The target is prefoldin subunit 1 from fungi: MSMNNEALQKVFQEISQKKAFAEQQLVIVRQQKVARTREGRMLQLTASEVSSLPSDTKVYEGVGKMFVCTPIPDVQNRLKAESEALTKEMANLEKKEDYLEKTYTNSKNSLEQVLKGAS

The starting design is a 71-residue minibinder: DDDDDKRRFTIVFIYREGGILKPLILNFDVNDDEAEEIIQSVLSLMKNYAKSDEKLEDFLEAFRRLERKYR

Computed backbone of the complex, before any changes:
Amino acid sequence: MSMNNEALQKVFQEISQKKAFAEQQLVIVRQQKVARTREGRMLQLTASEVSSLPSDTKVYEGVGKMFVCTPIPDVQNRLKAESEALTKEMANLEKKEDYLEKTYTNSKNSLEQVLKGAS
Amino acid sequence: DDDDDKRRFTIVFIYREGGILKPLILNFDVNDDEAEEIIQSVLSLMKNYAKSDEKLEDFLEAFRRLERKYR
């Protein structure tokens, strides 16, 4: 009797900790997804502005505290590369979110089953 | 007649703020002499910014003041 009760308390505590961790990590991942989405929109707006410039427009790109006159095609390539990196990071965040959501749901259901069995 | 030789003169800066590349687009309606003055002012501002502890936001504001001076 006491051994079974002690074992149930341990299982309950372990599942609760797993659920709490997943919940905490989900908040972080969702915040990261919001930030990456905003960055992606800004990159698209910047790319749109650059694509509308006359070909002879002087463009200065910041490198540290220096600005360098940079050809428009080079700026466009850099914006494209950064957009591709964000897409990859967003895909990775979506995979992490999916894993954490499943972990949260499974832990929640397991806790509910333990509680039902204890009544 | 001063307005007869004015043209659109555009300068663009691509800068990074918060990890994100952003544009600053400066448009002037100026003659060639004024465009040269603007270029020299821009080069001077960039040189001074590179050598100083000036914050990016103050540097960008200097360009906005320059734009207001000519428009």

The binder's first strand pairs with a target strand, making backbone hydrogen bonds to target Lys58, Tyr60 and Gly62. Target Tyr60 and Phe67 form an aromatic patch, covered by side chains from that first strand and the binder's helices. The binder's second strand lies against the target helix bearing Met42, Thr46 and Glu49.

All structures and outcomes here are a structural model's predictions, unverified by experiment. Each variant is made from the running best, initially the starting design, and compared with it.

## Met46→Ala

With Met46→Ala, in the binder's first helix, the modelled interface deteriorates. Methionine reaches both target Tyr60 and Phe67, whereas alanine only grazes target Lys65. A long, flexible, nonpolar side chain fits well against aromatic rings, and shortening it probably leaves part of the patch uncovered. Methionine stays.

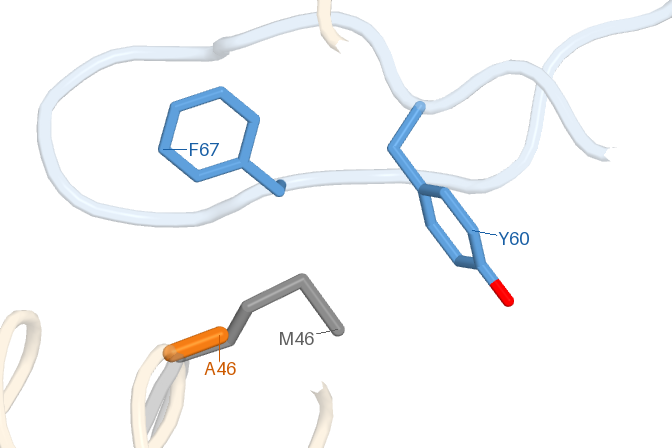
Met46→Ala beside target Tyr60 and Phe67, with the old side chain in gray, the new one in orange and target residues in blue. In every panel, a dashed line is a polar contact in that particular model; only those that persist from model to model count as bonds in the text.

## Ile14→Trp

Ile14→Trp, in the binder's first strand, is expected to give a much weaker binder. Tryptophan keeps the backbone hydrogen bonds and the contact with target Glu61, but trades target Val75 for Thr46. Nearby, binder Leu21 loses its hydrogen bond to target Thr46 and its contact with Leu79, and binder Lys22 leaves target Met42. The bulky ring may displace the second strand, a cost that new contacts from binder Arg7, Arg8 and Phe9 do not repay. Isoleucine is retained.

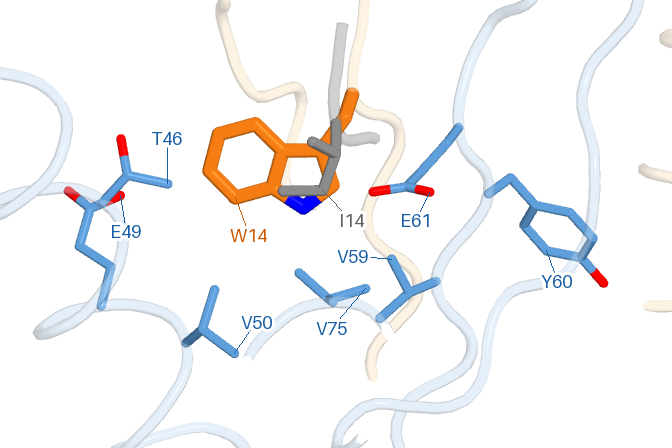
Ile14→Trp among target residues including Thr46, Val59, Glu61 and Val75.

## Ala50→Leu

Ala50→Leu, in the binder's first helix, leaves predicted stability about the same. Leucine rests against target Lys65 and Met66, which alanine only brushes, but hydrogen bonds from binder Leu21 to target Thr46 and binder Glu54 to target Lys65 disappear. The gains and losses may cancel, and the mutation is not kept.

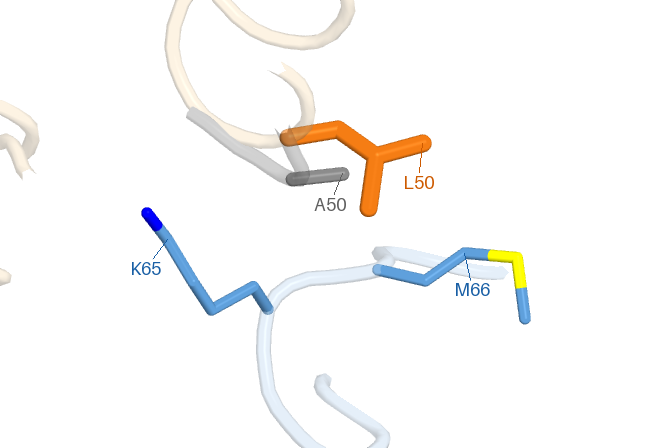
Ala50→Leu next to target Lys65 and Met66.

## Val12→Arg

Val12→Arg, in the binder's first strand, is predicted to destabilize the complex severely. Valine nestles against target Leu53 and Val59 while its backbone bonds to Lys58 and Tyr60. The arginine variant cannot be placed reliably, so its contacts are unknown. A long, charged side chain probably fits poorly in this nonpolar spot, and valine remains.

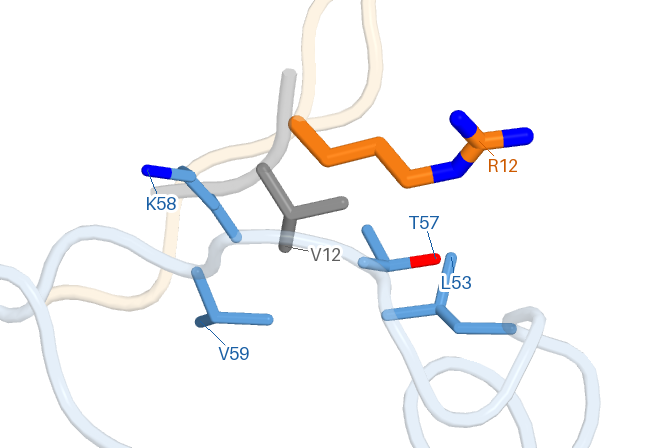
Val12→Arg with target Leu53, Thr57, Lys58 and Val59.

## Ile39→Glu

With Ile39→Glu, in the binder's first helix, the modelled interface improves. Isoleucine has no consistent contact with the target, while glutamate just reaches target Lys58. Attraction between opposite charges is a plausible cause, although so light a contact leaves the explanation tentative. This variant becomes the running best.

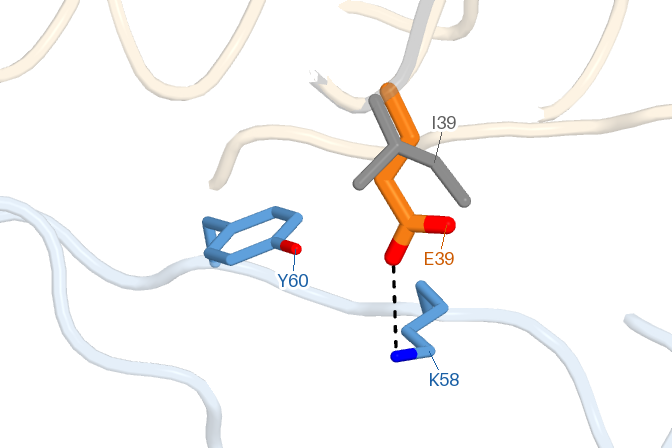
Ile39→Glu near target Lys58 and Tyr60.

## Phe13→Ile

Phe13→Ile, in the binder's first strand, is expected to bind about as well as the running best. Both side chains lie against target Tyr60 and Phe67, and the variant adds contacts from binder Leu43 to target Tyr60 and binder Ala50 to target Met66. Nonpolar bulk seems sufficient here, even without a ring. Phenylalanine is carried forward.

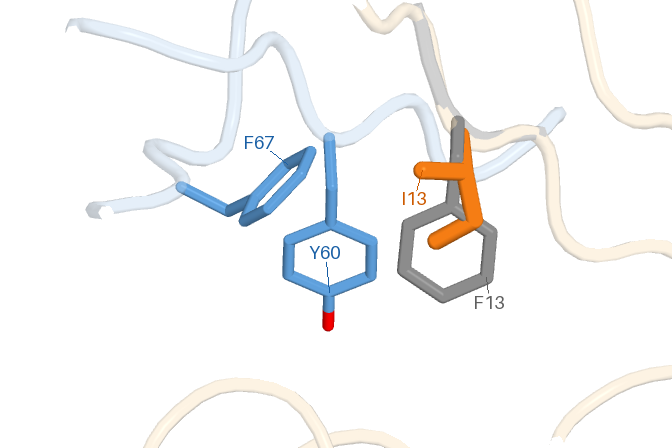
Phe13→Ile beside target Tyr60 and Phe67.

## Tyr15→Gln

Further along that strand, Tyr15→Gln makes the modelled interface deteriorate sharply. Tyrosine leans on target Phe67, but glutamine finds no lasting partner, and a new contact between binder Ile14 and target Val59 does not compensate. A polar amide is probably a poor substitute for a broad ring against phenylalanine. Tyrosine stays.

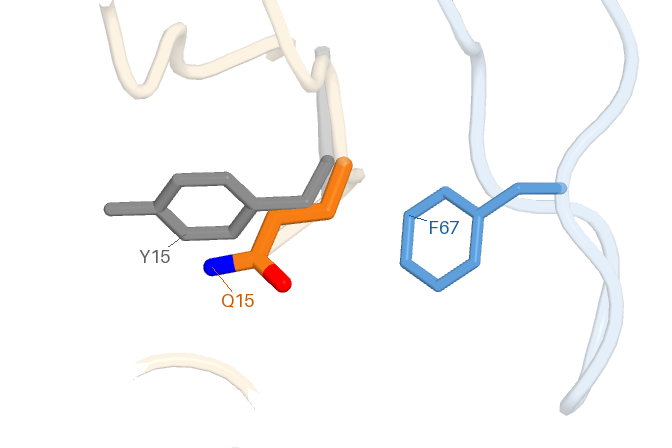
Tyr15→Gln with target Phe67.

## Asp53→Ser

Asp53→Ser, in a binder loop, has no clear effect on predicted binding. Either residue only skims target Lys65, which suggests that aspartate's negative charge contributes little despite the nearby lysine. The running best is unchanged.

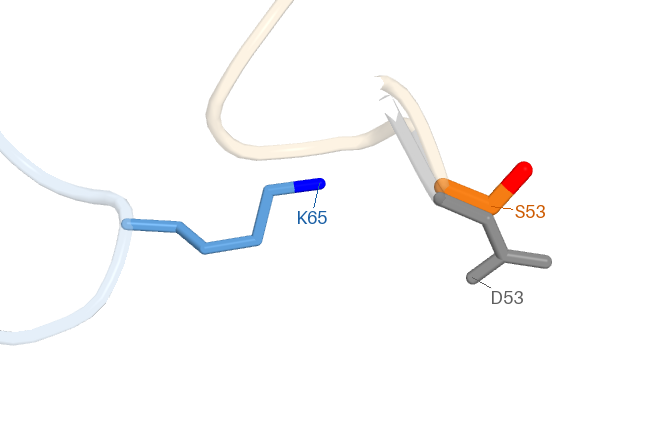
Asp53→Ser near target Lys65.

## Leu21→Val

Leu21→Val, in the binder's second strand, is predicted to stabilize the complex. Leucine touches target Arg78, Leu79 and Glu82 and makes a backbone hydrogen bond to Thr46. Valine instead sits against target Leu43 and Thr46. Binder Ile14 shifts too, from target Glu61 and Val75 to Thr46 and Val59, while binder Ile20 loses target Glu39.

Valine is shorter and branches close to the backbone, a shape that suits strands, so it may seat this region more comfortably against the target helix. The running best now carries Ile39→Glu + Leu21→Val.

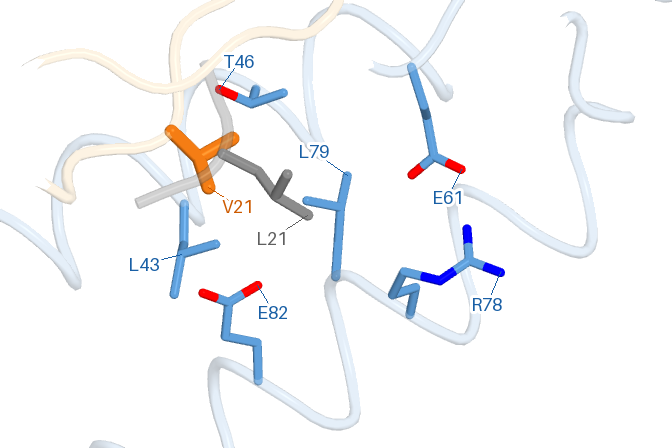
Leu21→Val among target Leu43, Thr46, Glu61, Arg78, Leu79 and Glu82.

## Lys47→Asn

The mutation Lys47→Asn, in the binder's first helix, leaves the modelled interface essentially unchanged. Neither residue engages the target consistently, which probably explains why removing the charge matters so little. Lysine is retained.

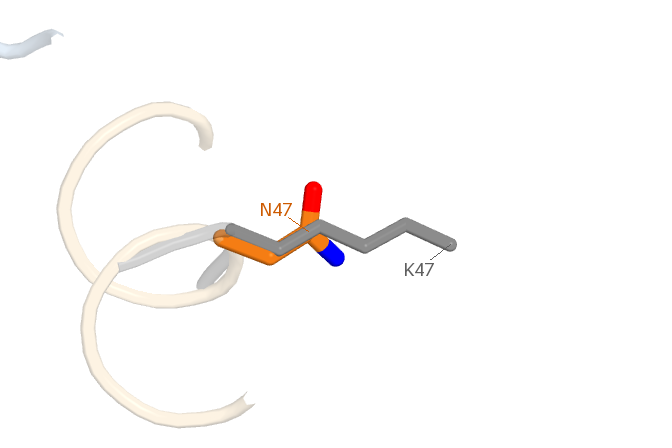
Lys47→Asn, with no target residue close enough to show.

## Ser52→Gly

Ser52→Gly, in a binder loop, is predicted neither to stabilize nor to destabilize the complex appreciably. The hydrogen bond to target Lys65 comes from the binder's backbone, so glycine makes it too, and the serine hydroxyl appears dispensable. The mutation is not carried forward.

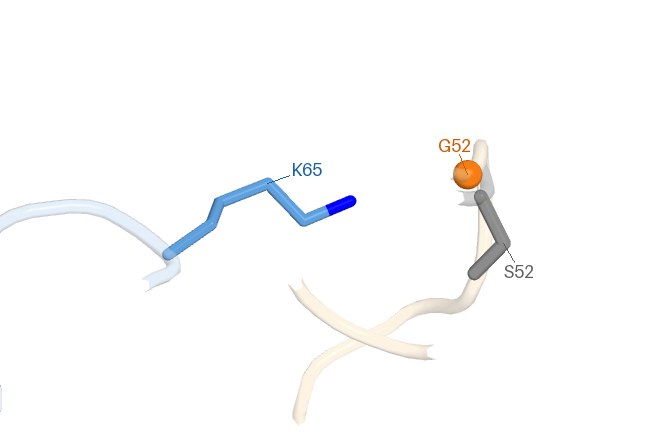
Ser52→Gly beside target Lys65.

## Val21→Asp

Back in the binder's second strand, Val21→Asp is expected to give a far weaker binder. Valine's snug contacts with target Leu43 and Thr46 give way to a backbone hydrogen bond to Thr46 and a salt bridge with Arg78. However, aspartate also lies near the negative target Glu82. Binder Arg16 loses its salt bridge to that glutamate and ends up near the positive target Arg78. Lost nonpolar contact and like-charge repulsion probably outweigh the new bonds, so valine stays.

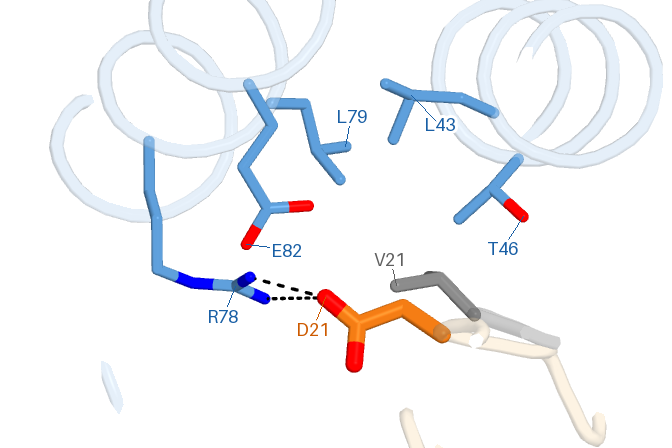
Val21→Asp among target Leu43, Thr46, Arg78, Leu79 and Glu82.

## Lys22→Ile

With Lys22→Ile, at the next binder position, predicted binding holds steady. Lysine lies along target Met42, whereas isoleucine scarcely reaches it. That contact seems to count for little on its own, and the running best keeps lysine.

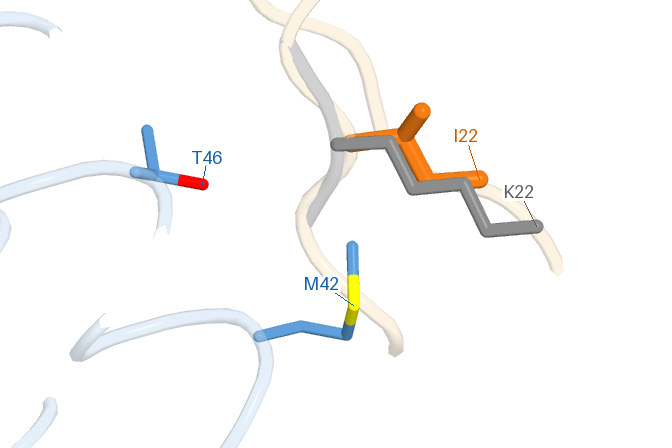
Lys22→Ile near target Met42 and Thr46.

## Ala50→Gly

Ala50→Gly, in the binder's first helix, makes little difference to the modelled interface. Alanine's faint contact with target Met66 goes, and the one with Lys65 remains. Since glycine, alanine and leucine fare alike, size appears unimportant here over this range. Alanine stays.

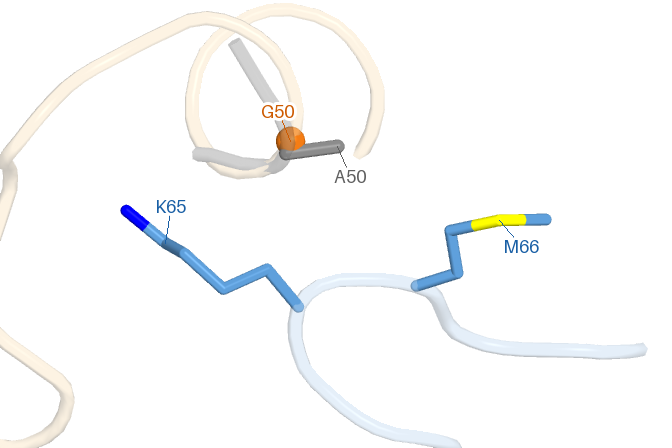
Ala50→Gly next to target Lys65 and Met66.

## Arg16→His

Arg16→His, in the binder's first strand, is expected to give a binder of similar strength. A hydrogen bond replaces the salt bridge to target Glu82. Target Met42 meets binder Val21 instead of Lys22, and binder Ile14 loses target Val59. A polar partner for Glu82 may be enough without a full positive charge. Arginine is retained.

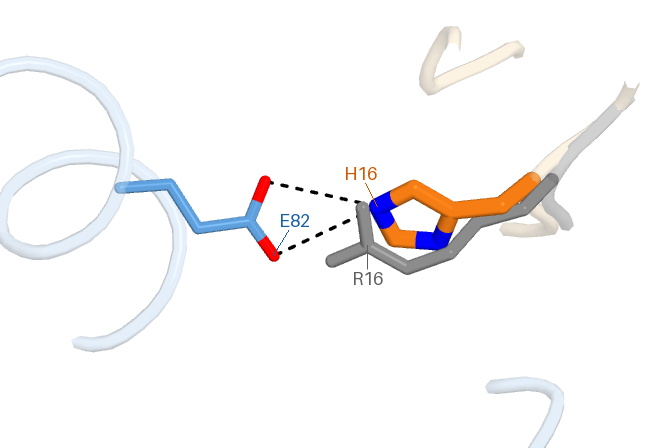
Arg16→His with target Glu82.

## Thr10→Asp

After Thr10→Asp, early in the binder's first strand, the complex is predicted to be about as stable as before. Threonine rests on target Thr57, while aspartate only brushes Thr57 and Lys58. A new contact between binder Arg8 and target Pro54 may offset the loss, or the position may simply be tolerant. Threonine remains.

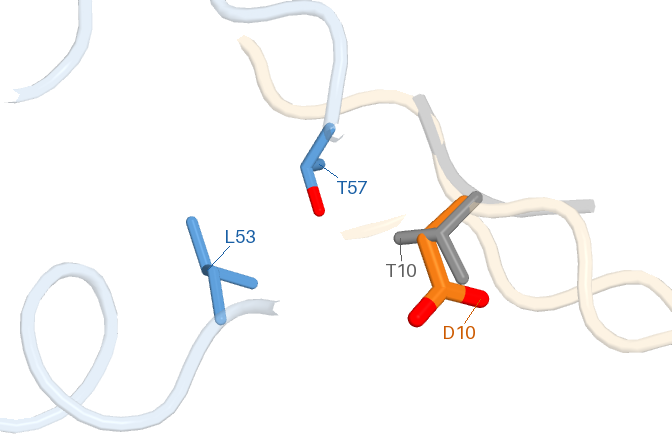
Thr10→Asp near target Leu53 and Thr57.

## The resulting design

The best design overall carries Ile39→Glu + Leu21→Val: DDDDDKRRFTIVFIYREGGIVKPLILNFDVNDDEAEEIEQSVLSLMKNYAKSDEKLEDFLEAFRRLERKYR

It is expected to be a much stronger binder than the starting design, and its interface is modelled with confidence. Binder Glu39 now forms a salt bridge with target Lys58, supporting the earlier explanation based on charge.

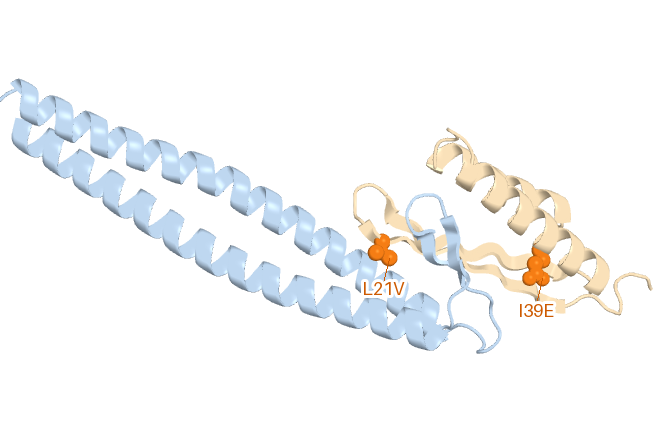
The final complex, with the target in pale blue, the binder in pale orange and the side chains that differ from the start as orange spheres.

## What this target wants

The predictions favor a binder strand that pairs with the backbone from target Lys58 to Gly62 and presents compact nonpolar side chains, as binder Val12 and Ile14 do. They also favor covering target Tyr60 and Phe67, with an aromatic ring at binder position 15, a long nonpolar side chain at 46, and phenylalanine or isoleucine at 13. Valine is the best residue tried at binder position 21, against target Leu43 and Thr46. Glutamate at binder position 39 complements target Lys58, and either arginine or histidine at 16 can partner target Glu82.

Binder positions 10, 22, 47, 50, 52 and 53 tolerate the mutations tried, without clear gain. The changes to avoid, according to the predictions, are a long charged side chain at binder position 12, a bulky ring at 14, a negative charge at 21, and any loss of cover over the aromatic patch from 15 or 46.